# Shaping an antibody Fv against a head decoration protein

The target is a head decoration protein from Alphaproteobacteria, or possibly one domain of it. The site spans a helical patch, neighbouring strands and several loops.

Target sequence: MGYLNDRILDLGLTVLTTEANRLDICHTEPATYAQATGTYSLGHKAGLSVGAPAARTPSGRKVTVAAFEDGTVTGTSTSSATDAEFWAITDTVNSRLLAAGPLTTAQYMTADNTFRIAAFDIWLAGLDG

Starting antibody Fv: VH: QVQLQESGPGLVKPSETLSLTCTVSGFSVGVYPWHWVRQAPGKGLEWLGVIFYDGDTEYNTPFTSRLTISVDTSKNQFSLKLSSVTAADTAVYYCAREAKGYFDHWGQGTLVTVSS VL: EIVLTQSPDFQSVTPKEKVTITCRASQSIINMLHWYQQKPDQSPKLLIKHASTLESGIPSRFSGSGSGTDFTLTINSLEAEDAATYYCQQGYTTPATFGQGTKLEIK

A model of the two together, with the target as the first chain:
Amino acid sequence: MGYLNDRILDLGLTVLTTEANRLDICHTEPATYAQATGTYSLGHKAGLSVGAPAARTPSGRKVTVAAFEDGTVTGTSTSSATDAEFWAITDTVNSRLLAAGPLTTAQYMTADNTFRIAAFDIWLAGLDG
Amino acid sequence: QVQLQESGPGLVKPSETLSLTCTVSGFSVGVYPWHWVRQAPGKGLEWLGVIFYDGDTEYNTPFTSRLTISVDTSKNQFSLKLSSVTAADTAVYYCAREAKGYFDHWGQGTLVTVSS
Amino acid sequence: EIVLTQSPDFQSVTPKEKVTITCRASQSIINMLHWYQQKPDQSPKLLIKHASTLESGIPSRFSGSGSGTDFTLTINSLEAEDAATYYCQQGYTTPATFGQGTKLEIK
Repeated sequence: MGYLNDRILDLGLTVLTTEANRLDICHTEPATYAQATGTYSLGHKAGLSVGAPAARTPSGRKVTVAAFEDGTVTGTSTSSATDAEFWAITDTVNSRLLAAGPLTTAQYMTADNTFRIAAFDIWLAGLDG
Repeated sequence: QVQLQESGPGLVKPSETLSLTCTVSGFSVGVYPWHWVRQAPGKGLEWLGVIFYDGDTEYNTPFTSRLTISVDTSKNQFSLKLSSVTAADTAVYYCAREAKGYFDHWGQGTLVTVSS
Repeated sequence: EIVLTQSPDFQSVTPKEKVTITCRASQSIINMLHWYQQKPDQSPKLLIKHASTLESGIPSRFSGSGSGTDFTLTINSLEAEDAATYYCQQGYTTPATFGQGTKLEIK
């Protein structure tokens, strides 16, 4: 087993903790801020909370995205919140896409005007051969 | 709107287990990381540990062999058990919610005295 | 473990004066430094988060600055209600740690 000091991982993860402030649900995986918050967006949550880096079981470091129940559904002319397949986390101050990944049915619920996301973790991949 | 309240015995005998519960209202315990922090009389604040939405925990190094934090989602509560207590464990115990690395909501605190 | 050292330990201050409290971290914590006020027999109350961001409902006479290892809490024009103990806390990495505290008293 190799070694990777927590500081290497924590400095990266802390970008999410300190800068992340918005999550969008998207019909297509975004690659840019404009795609995440506009073109592909079907809804958003402002004031997103991402916790500080902590130990991941069984090893490594993680941050936890806090759950919320008050996401705002917007949709598009051709897509609704039920078409969402991806989440995207952004920094609206610097107009930066920070992370994106697949939505799972276990973590995502939508209603007429709102959507909900269960809490989930983000971690950096460690040493891999 | 979010409120935390600690409860449990105020007096614990040496070598026994200190057991406290934090009741969360106005918010789901499954949403944010929940922490225990204590403050010995006249002393500063000492972080004890955290429990996450999925039940994962992390404990401060001096307490890893004695501390258990758990959650009961049906009651919207999380709990602390500290085994083999001594007079050094006498403190006010706080539960707290973490947001982005800071504690934005605290319980009122409960004094636990370890005495024979 | 990241050690936070506050200065001073104690300060007696005249109302309406400016108060400065410092917190030094044993290693860089970028801006993950937070300030709390604790009055006797009360729980800590968050004042400043991420070095400089004022918590909602906190008077504007409180401000914070710094990054890396050196951080400052400033109280402009001290009021009698500000008599309390002040703690810094790092949330950069677990275990979370606190400074030893700075007690402010009013002359």

Every structure and binding effect here comes from computation, and none has been measured. Antibody residues carry HC (heavy chain) or LC (light chain), and all others belong to the target. Numbering is sequential along each chain. Each design is compared with the parent sequence, meaning the best one so far.

## The central loop and the helical patch

HC E58 rests on A55 and hydrogen-bonds to its backbone, while LC G91 grazes A52. Does HC E58R with LC G91R improve binding? No, a large regression is predicted. The complex cannot be modelled reliably, so either the charge reversal or the bulk added at the glycine could be responsible.

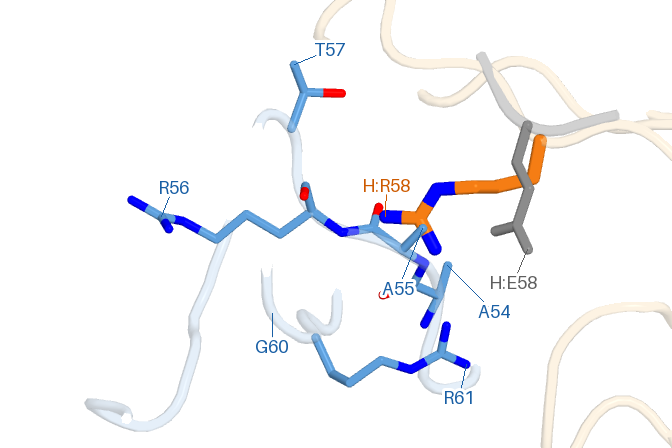
HC E58R is laid onto the parent's pose, with the old side chain gray, the new one orange, and target residues including A55, R56 and R61 blue. These views use one predicted model apiece and draw its polar contacts as dashes; some don't hold up in repeat predictions, and the text doesn't count them.

LC Y92 lies against L11 and T14 in the helical patch. Is LC Y92R deleterious to binding? Yes, severely so in the prediction. No dependable pose emerges, but a flexible, charged side chain probably covers this partly nonpolar surface less well than a ring.

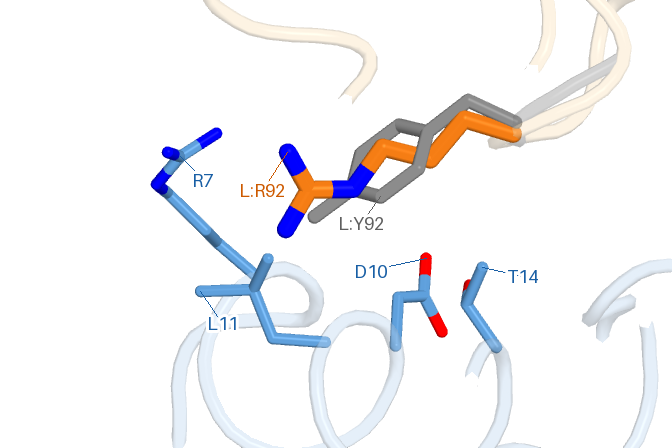
LC Y92R is overlaid on the parent's pose beside R7, D10, L11 and T14.

HC G101 skims A52, and LC Y92 covers L11 and T14. HC G101N with LC Y92V: keep or toss? Toss; predicted binding worsens sharply. The new contacts are uncertain, and crowding near A52 cannot be separated from loss of the aromatic ring.

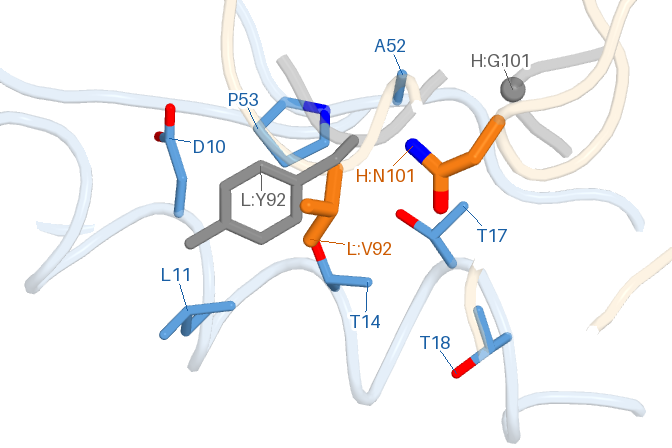
LC Y92V and HC G101N appear with L11, T14, T17 and A52.

## Hydroxyls and charges across the site

HC Y32 sits against the loop residues S49 and A66. Is HC Y32F an improvement or a regression over the parent sequence? A regression in computed binding. Only a hydroxyl is removed, which suggests that its polarity matters, although the parent's contacts do not explain why and the new pose is unreliable.

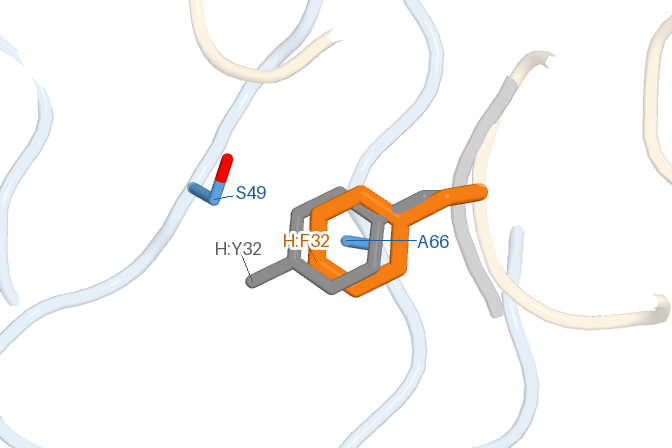
HC Y32F is shown beside S49 and A66.

LC T93 hydrogen-bonds to both D10 and R61. Does LC T93A represent an improvement in binding? No, the prediction is far worse. The pose is unresolved, but an alanine side chain can make neither bond, which likely accounts for the loss.

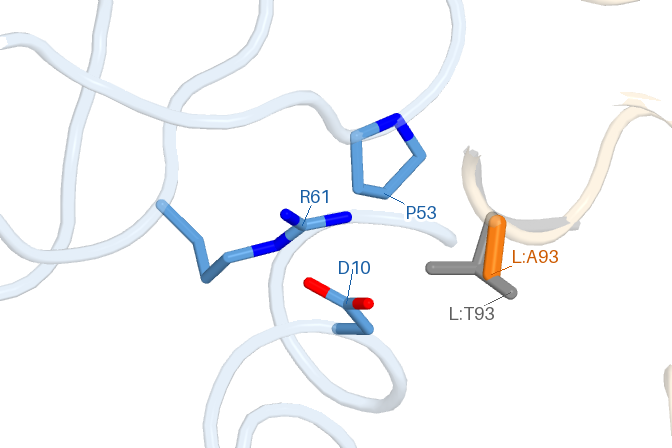
LC T93A is placed on the parent's pose near D10, P53 and R61.

HC F52 contacts A54 and K62, while HC D56 hydrogen-bonds to T57 and forms a salt bridge with K62. Is HC F52Y with HC D56N deleterious? Yes, binding is expected to suffer greatly. There is no trustworthy structure. Neutralizing the aspartate would remove the salt bridge, though the added hydroxyl may also interfere.

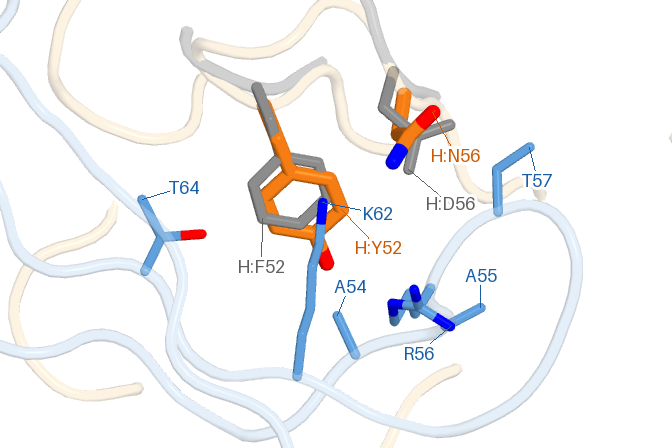
HC F52Y and HC D56N are superimposed on the parent's pose by A54, T57 and K62.

LC G91 makes only glancing contact with A52. LC G91D: keep or toss, binding-wise? Toss; modelled binding falls steeply, and no clear pose remains. Designs with either charge here fare badly, hinting that there is little room for a large or charged side chain.

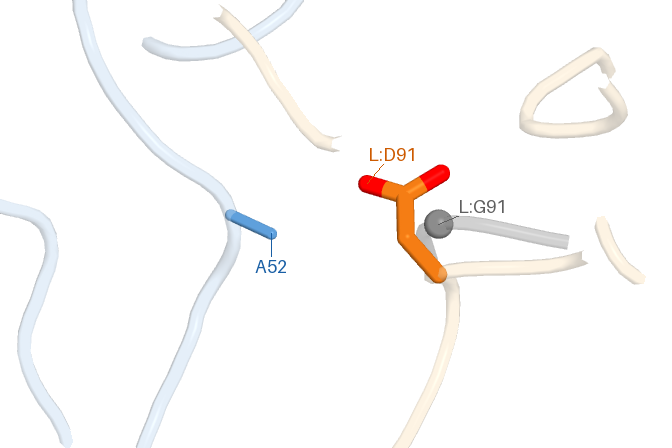
LC G91D is shown next to A52.

LC T94 leans on A54 and hydrogen-bonds to R61. In terms of binding, is LC T94E an improvement or a regression? A large predicted regression. Glutamate might seem a natural partner for R61, but no reliable pose supports that pairing, and it may be too long or too costly to bury.

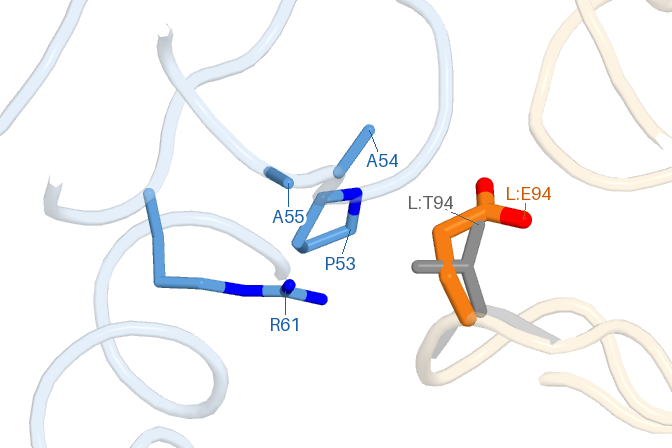
LC T94E is laid onto the parent's pose near P53, A54, A55 and R61.

## Around the heavy-chain loops

HC V31 nestles against A66 and A67. Does HC V31S improve binding to the target? Yes, an improvement is predicted, and this design becomes the parent sequence. HC S31 still touches A67 and now forms a backbone-to-backbone hydrogen bond with it, perhaps because a smaller side chain lets the loops approach. Elsewhere, LC H50 gains contact with T18, while HC E58 and LC T94 lose their packing against A55 and A54, respectively.

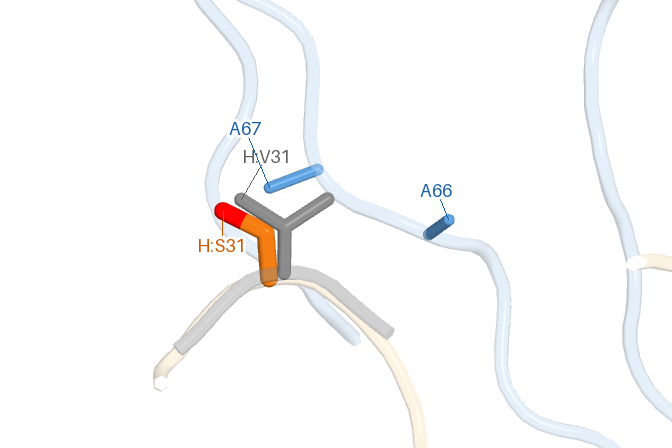
HC V31S appears beside A66 and A67.

HC K100 lies along S49 and hydrogen-bonds to the backbones of A20 and L48. Is HC K100H deleterious to binding? Yes, strongly, according to the prediction. Histidine retains the L48 and S49 contacts and adds bonds to the T17 and V50 backbones, but loses A20. Lysine's reach and positive charge probably suit these backbone carbonyls better.

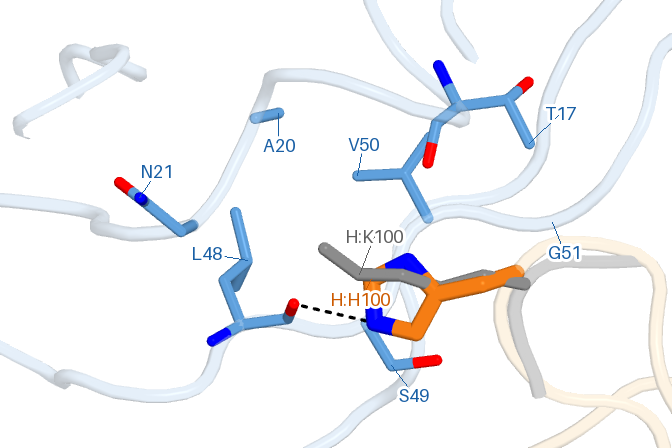
HC K100H is shown among T17, A20, L48, S49 and V50.

HC Y53 covers T64, A119, F120 and D121 and bonds to the D121 backbone. LC Y92 now touches L11 and bonds to R7. HC Y53H with LC Y92F: keep or toss? Keep; predicted binding improves, and both replacements enter the parent sequence.

HC H53 gives up T64, keeps the other three neighbours and hydrogen-bonds to the D121 side chain. LC F92 spreads across D10, L11 and T14. Packing also increases at A54, A55 and T57, while LC H50 leaves T18. A polar ring plausibly suits the aspartate and a nonpolar ring the helix, but neither replacement can be credited alone.

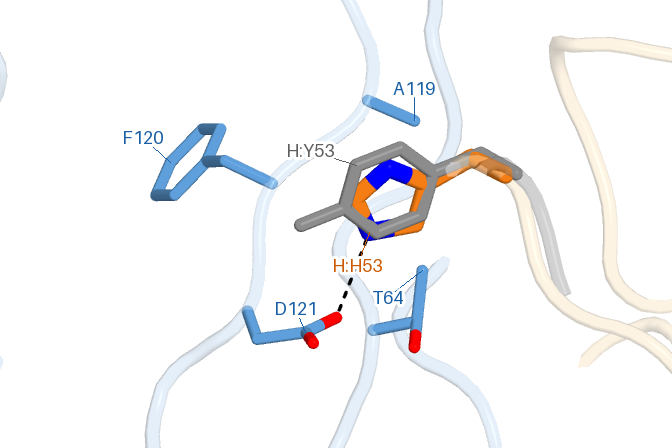
HC Y53H is drawn with T64, A119, F120 and D121.

HC T57 only brushes the target's T57, and HC G101 lightly meets T17 and A52. Is HC T57A with HC G101Y an improvement or a regression? A large regression in computed binding, with no credible pose. Both designs that enlarge HC G101 do poorly, suggesting a tight space, although each carries a second replacement.

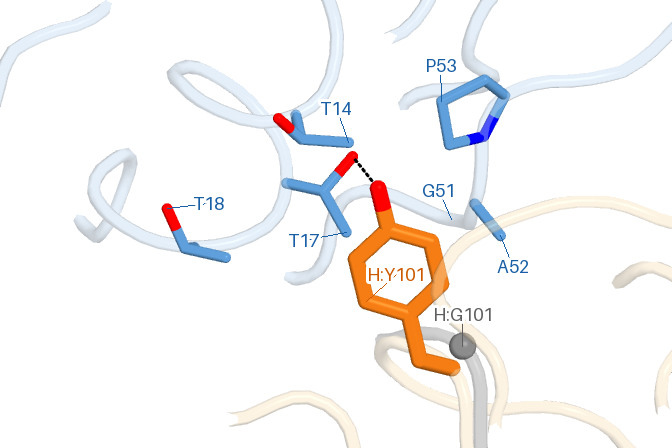
HC G101Y is shown near T17, T18, G51 and A52.

## The light-chain loops and the strand at D121

LC H50 has no stable target contact, and LC T94 rests on A54. Does LC H50Y with LC T94W represent an improvement? No, predicted binding is weaker. LC Y50 reaches T18, and LC W94 covers A52 and A54 and bonds to the P53 backbone. However, packing at A55 and T57 is lost, and HC K100 trades its L48 bond for one to T17. The larger rings may gain their contacts by displacing the heavy chain.

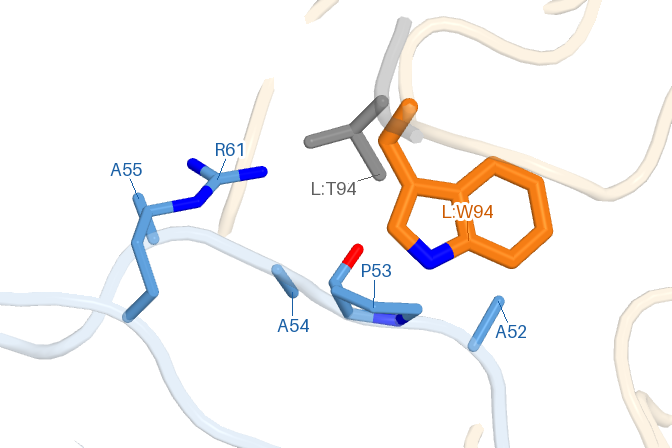
LC T94W appears with A52, P53, A54 and R61.

LC S28 bonds to R7 through its own backbone, while LC M32 lies over T14, T17 and T18. Is LC S28D with LC M32T deleterious to binding? No; the pair is predicted to be advantageous and joins the parent sequence. LC D28 keeps the backbone bond, LC T32 scarcely reaches T14 and T18, and HC K100 gains packing and a hydrogen bond at T17. The shorter threonine may make room for that lysine, or the aspartate may complement the charge of R7. Their contributions cannot be separated.

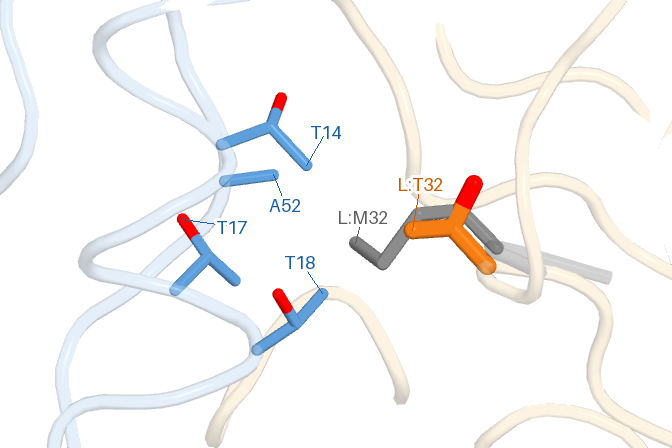
LC M32T is shown beside T14, T17, T18 and A52.

LC T93 bonds to D10 and R61. LC T94 touches A54, bonds to R61 and shares a backbone hydrogen bond with P53. LC T93N with LC T94S: keep or toss? Either. Modelled binding is about the same, and the parent sequence stays. The D10 and P53 bonds survive, while the A54 contact and both R61 bonds disappear. Set beside LC T93A, this suggests that the bond to D10 matters more than those to R61.

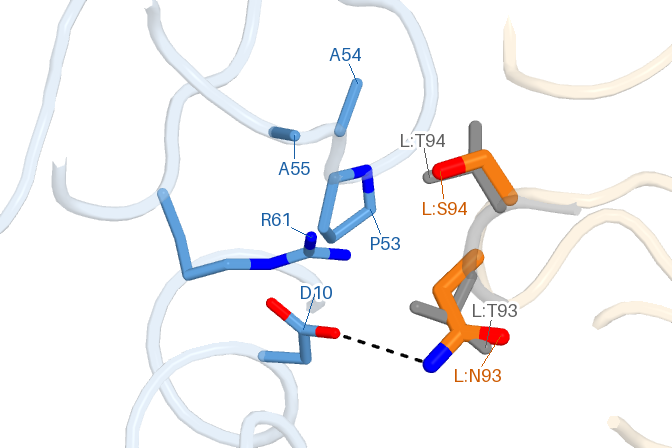
LC T93N and LC T94S are drawn with D10, P53, A54 and R61.

HC H53 fits against A119, F120 and D121, bonding to the A119 backbone and the D121 side chain. Is HC H53V an improvement or a regression over the parent sequence? A large regression in predicted binding. Valine keeps only the packing against A119. HC D54 gains a salt bridge with K62, but LC T94 loses its P53 and A54 contacts. A short aliphatic side chain apparently cannot stand in for a ring that also forms hydrogen bonds.

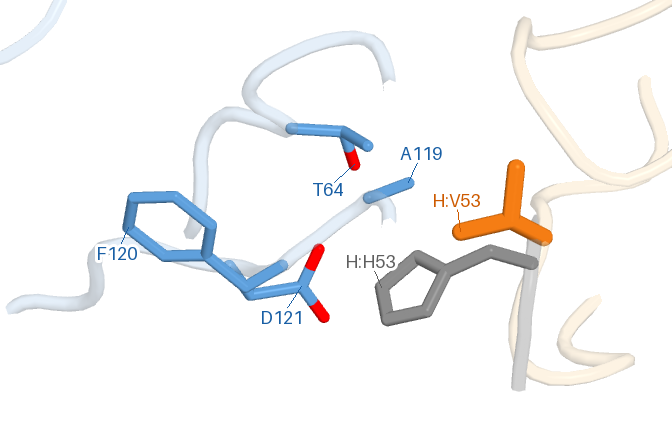
HC H53V is shown near T64, A119, F120 and D121.

## The whole interface

The best design carries HC V31S, HC Y53H, LC S28D, LC M32T and LC Y92F. It is predicted to bind far better than the start, and its interface is modelled with confidence.

Its sequence: VH: QVQLQESGPGLVKPSETLSLTCTVSGFSVGSYPWHWVRQAPGKGLEWLGVIFHDGDTEYNTPFTSRLTISVDTSKNQFSLKLSSVTAADTAVYYCAREAKGYFDHWGQGTLVTVSS VL: EIVLTQSPDFQSVTPKEKVTITCRASQDIINTLHWYQQKPDQSPKLLIKHASTLESGIPSRFSGSGSGTDFTLTINSLEAEDAATYYCQQGFTTPATFGQGTKLEIK

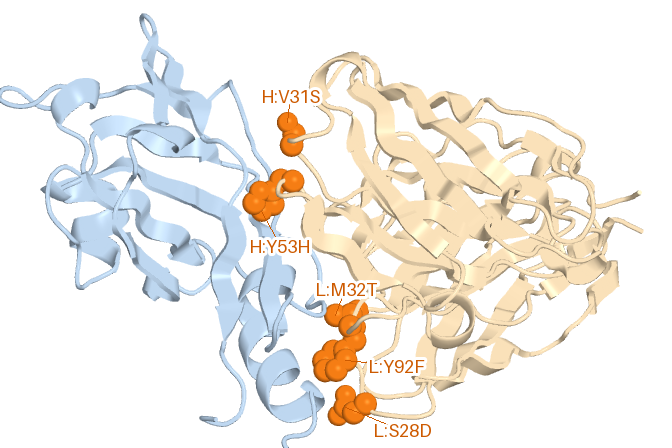
The whole complex shows the target in pale blue and the antibody in pale orange, with side chains that differ from the start as orange spheres.

On the helical patch, the predictions favor an aromatic ring at LC 92 over L11 and T14, and a hydrogen-bonding side chain at LC 93 facing D10. They also favor aspartate at LC 28 together with threonine at LC 32.

Across the loops and strands, they favor serine at HC 31, tyrosine at HC 32, a hydrogen-bonding ring at HC 53, lysine at HC 100 and a small hydroxyl-bearing residue at LC 94. HC F52 and HC D56 are best retained around K62, though they are tested only as a pair.

They argue against charge at LC 91, arginine at LC 92 and glutamate at LC 94. Less certainly, because the evidence comes from paired replacements, they also disfavor bulk at HC 101 or LC 94 and charge reversal at HC 58.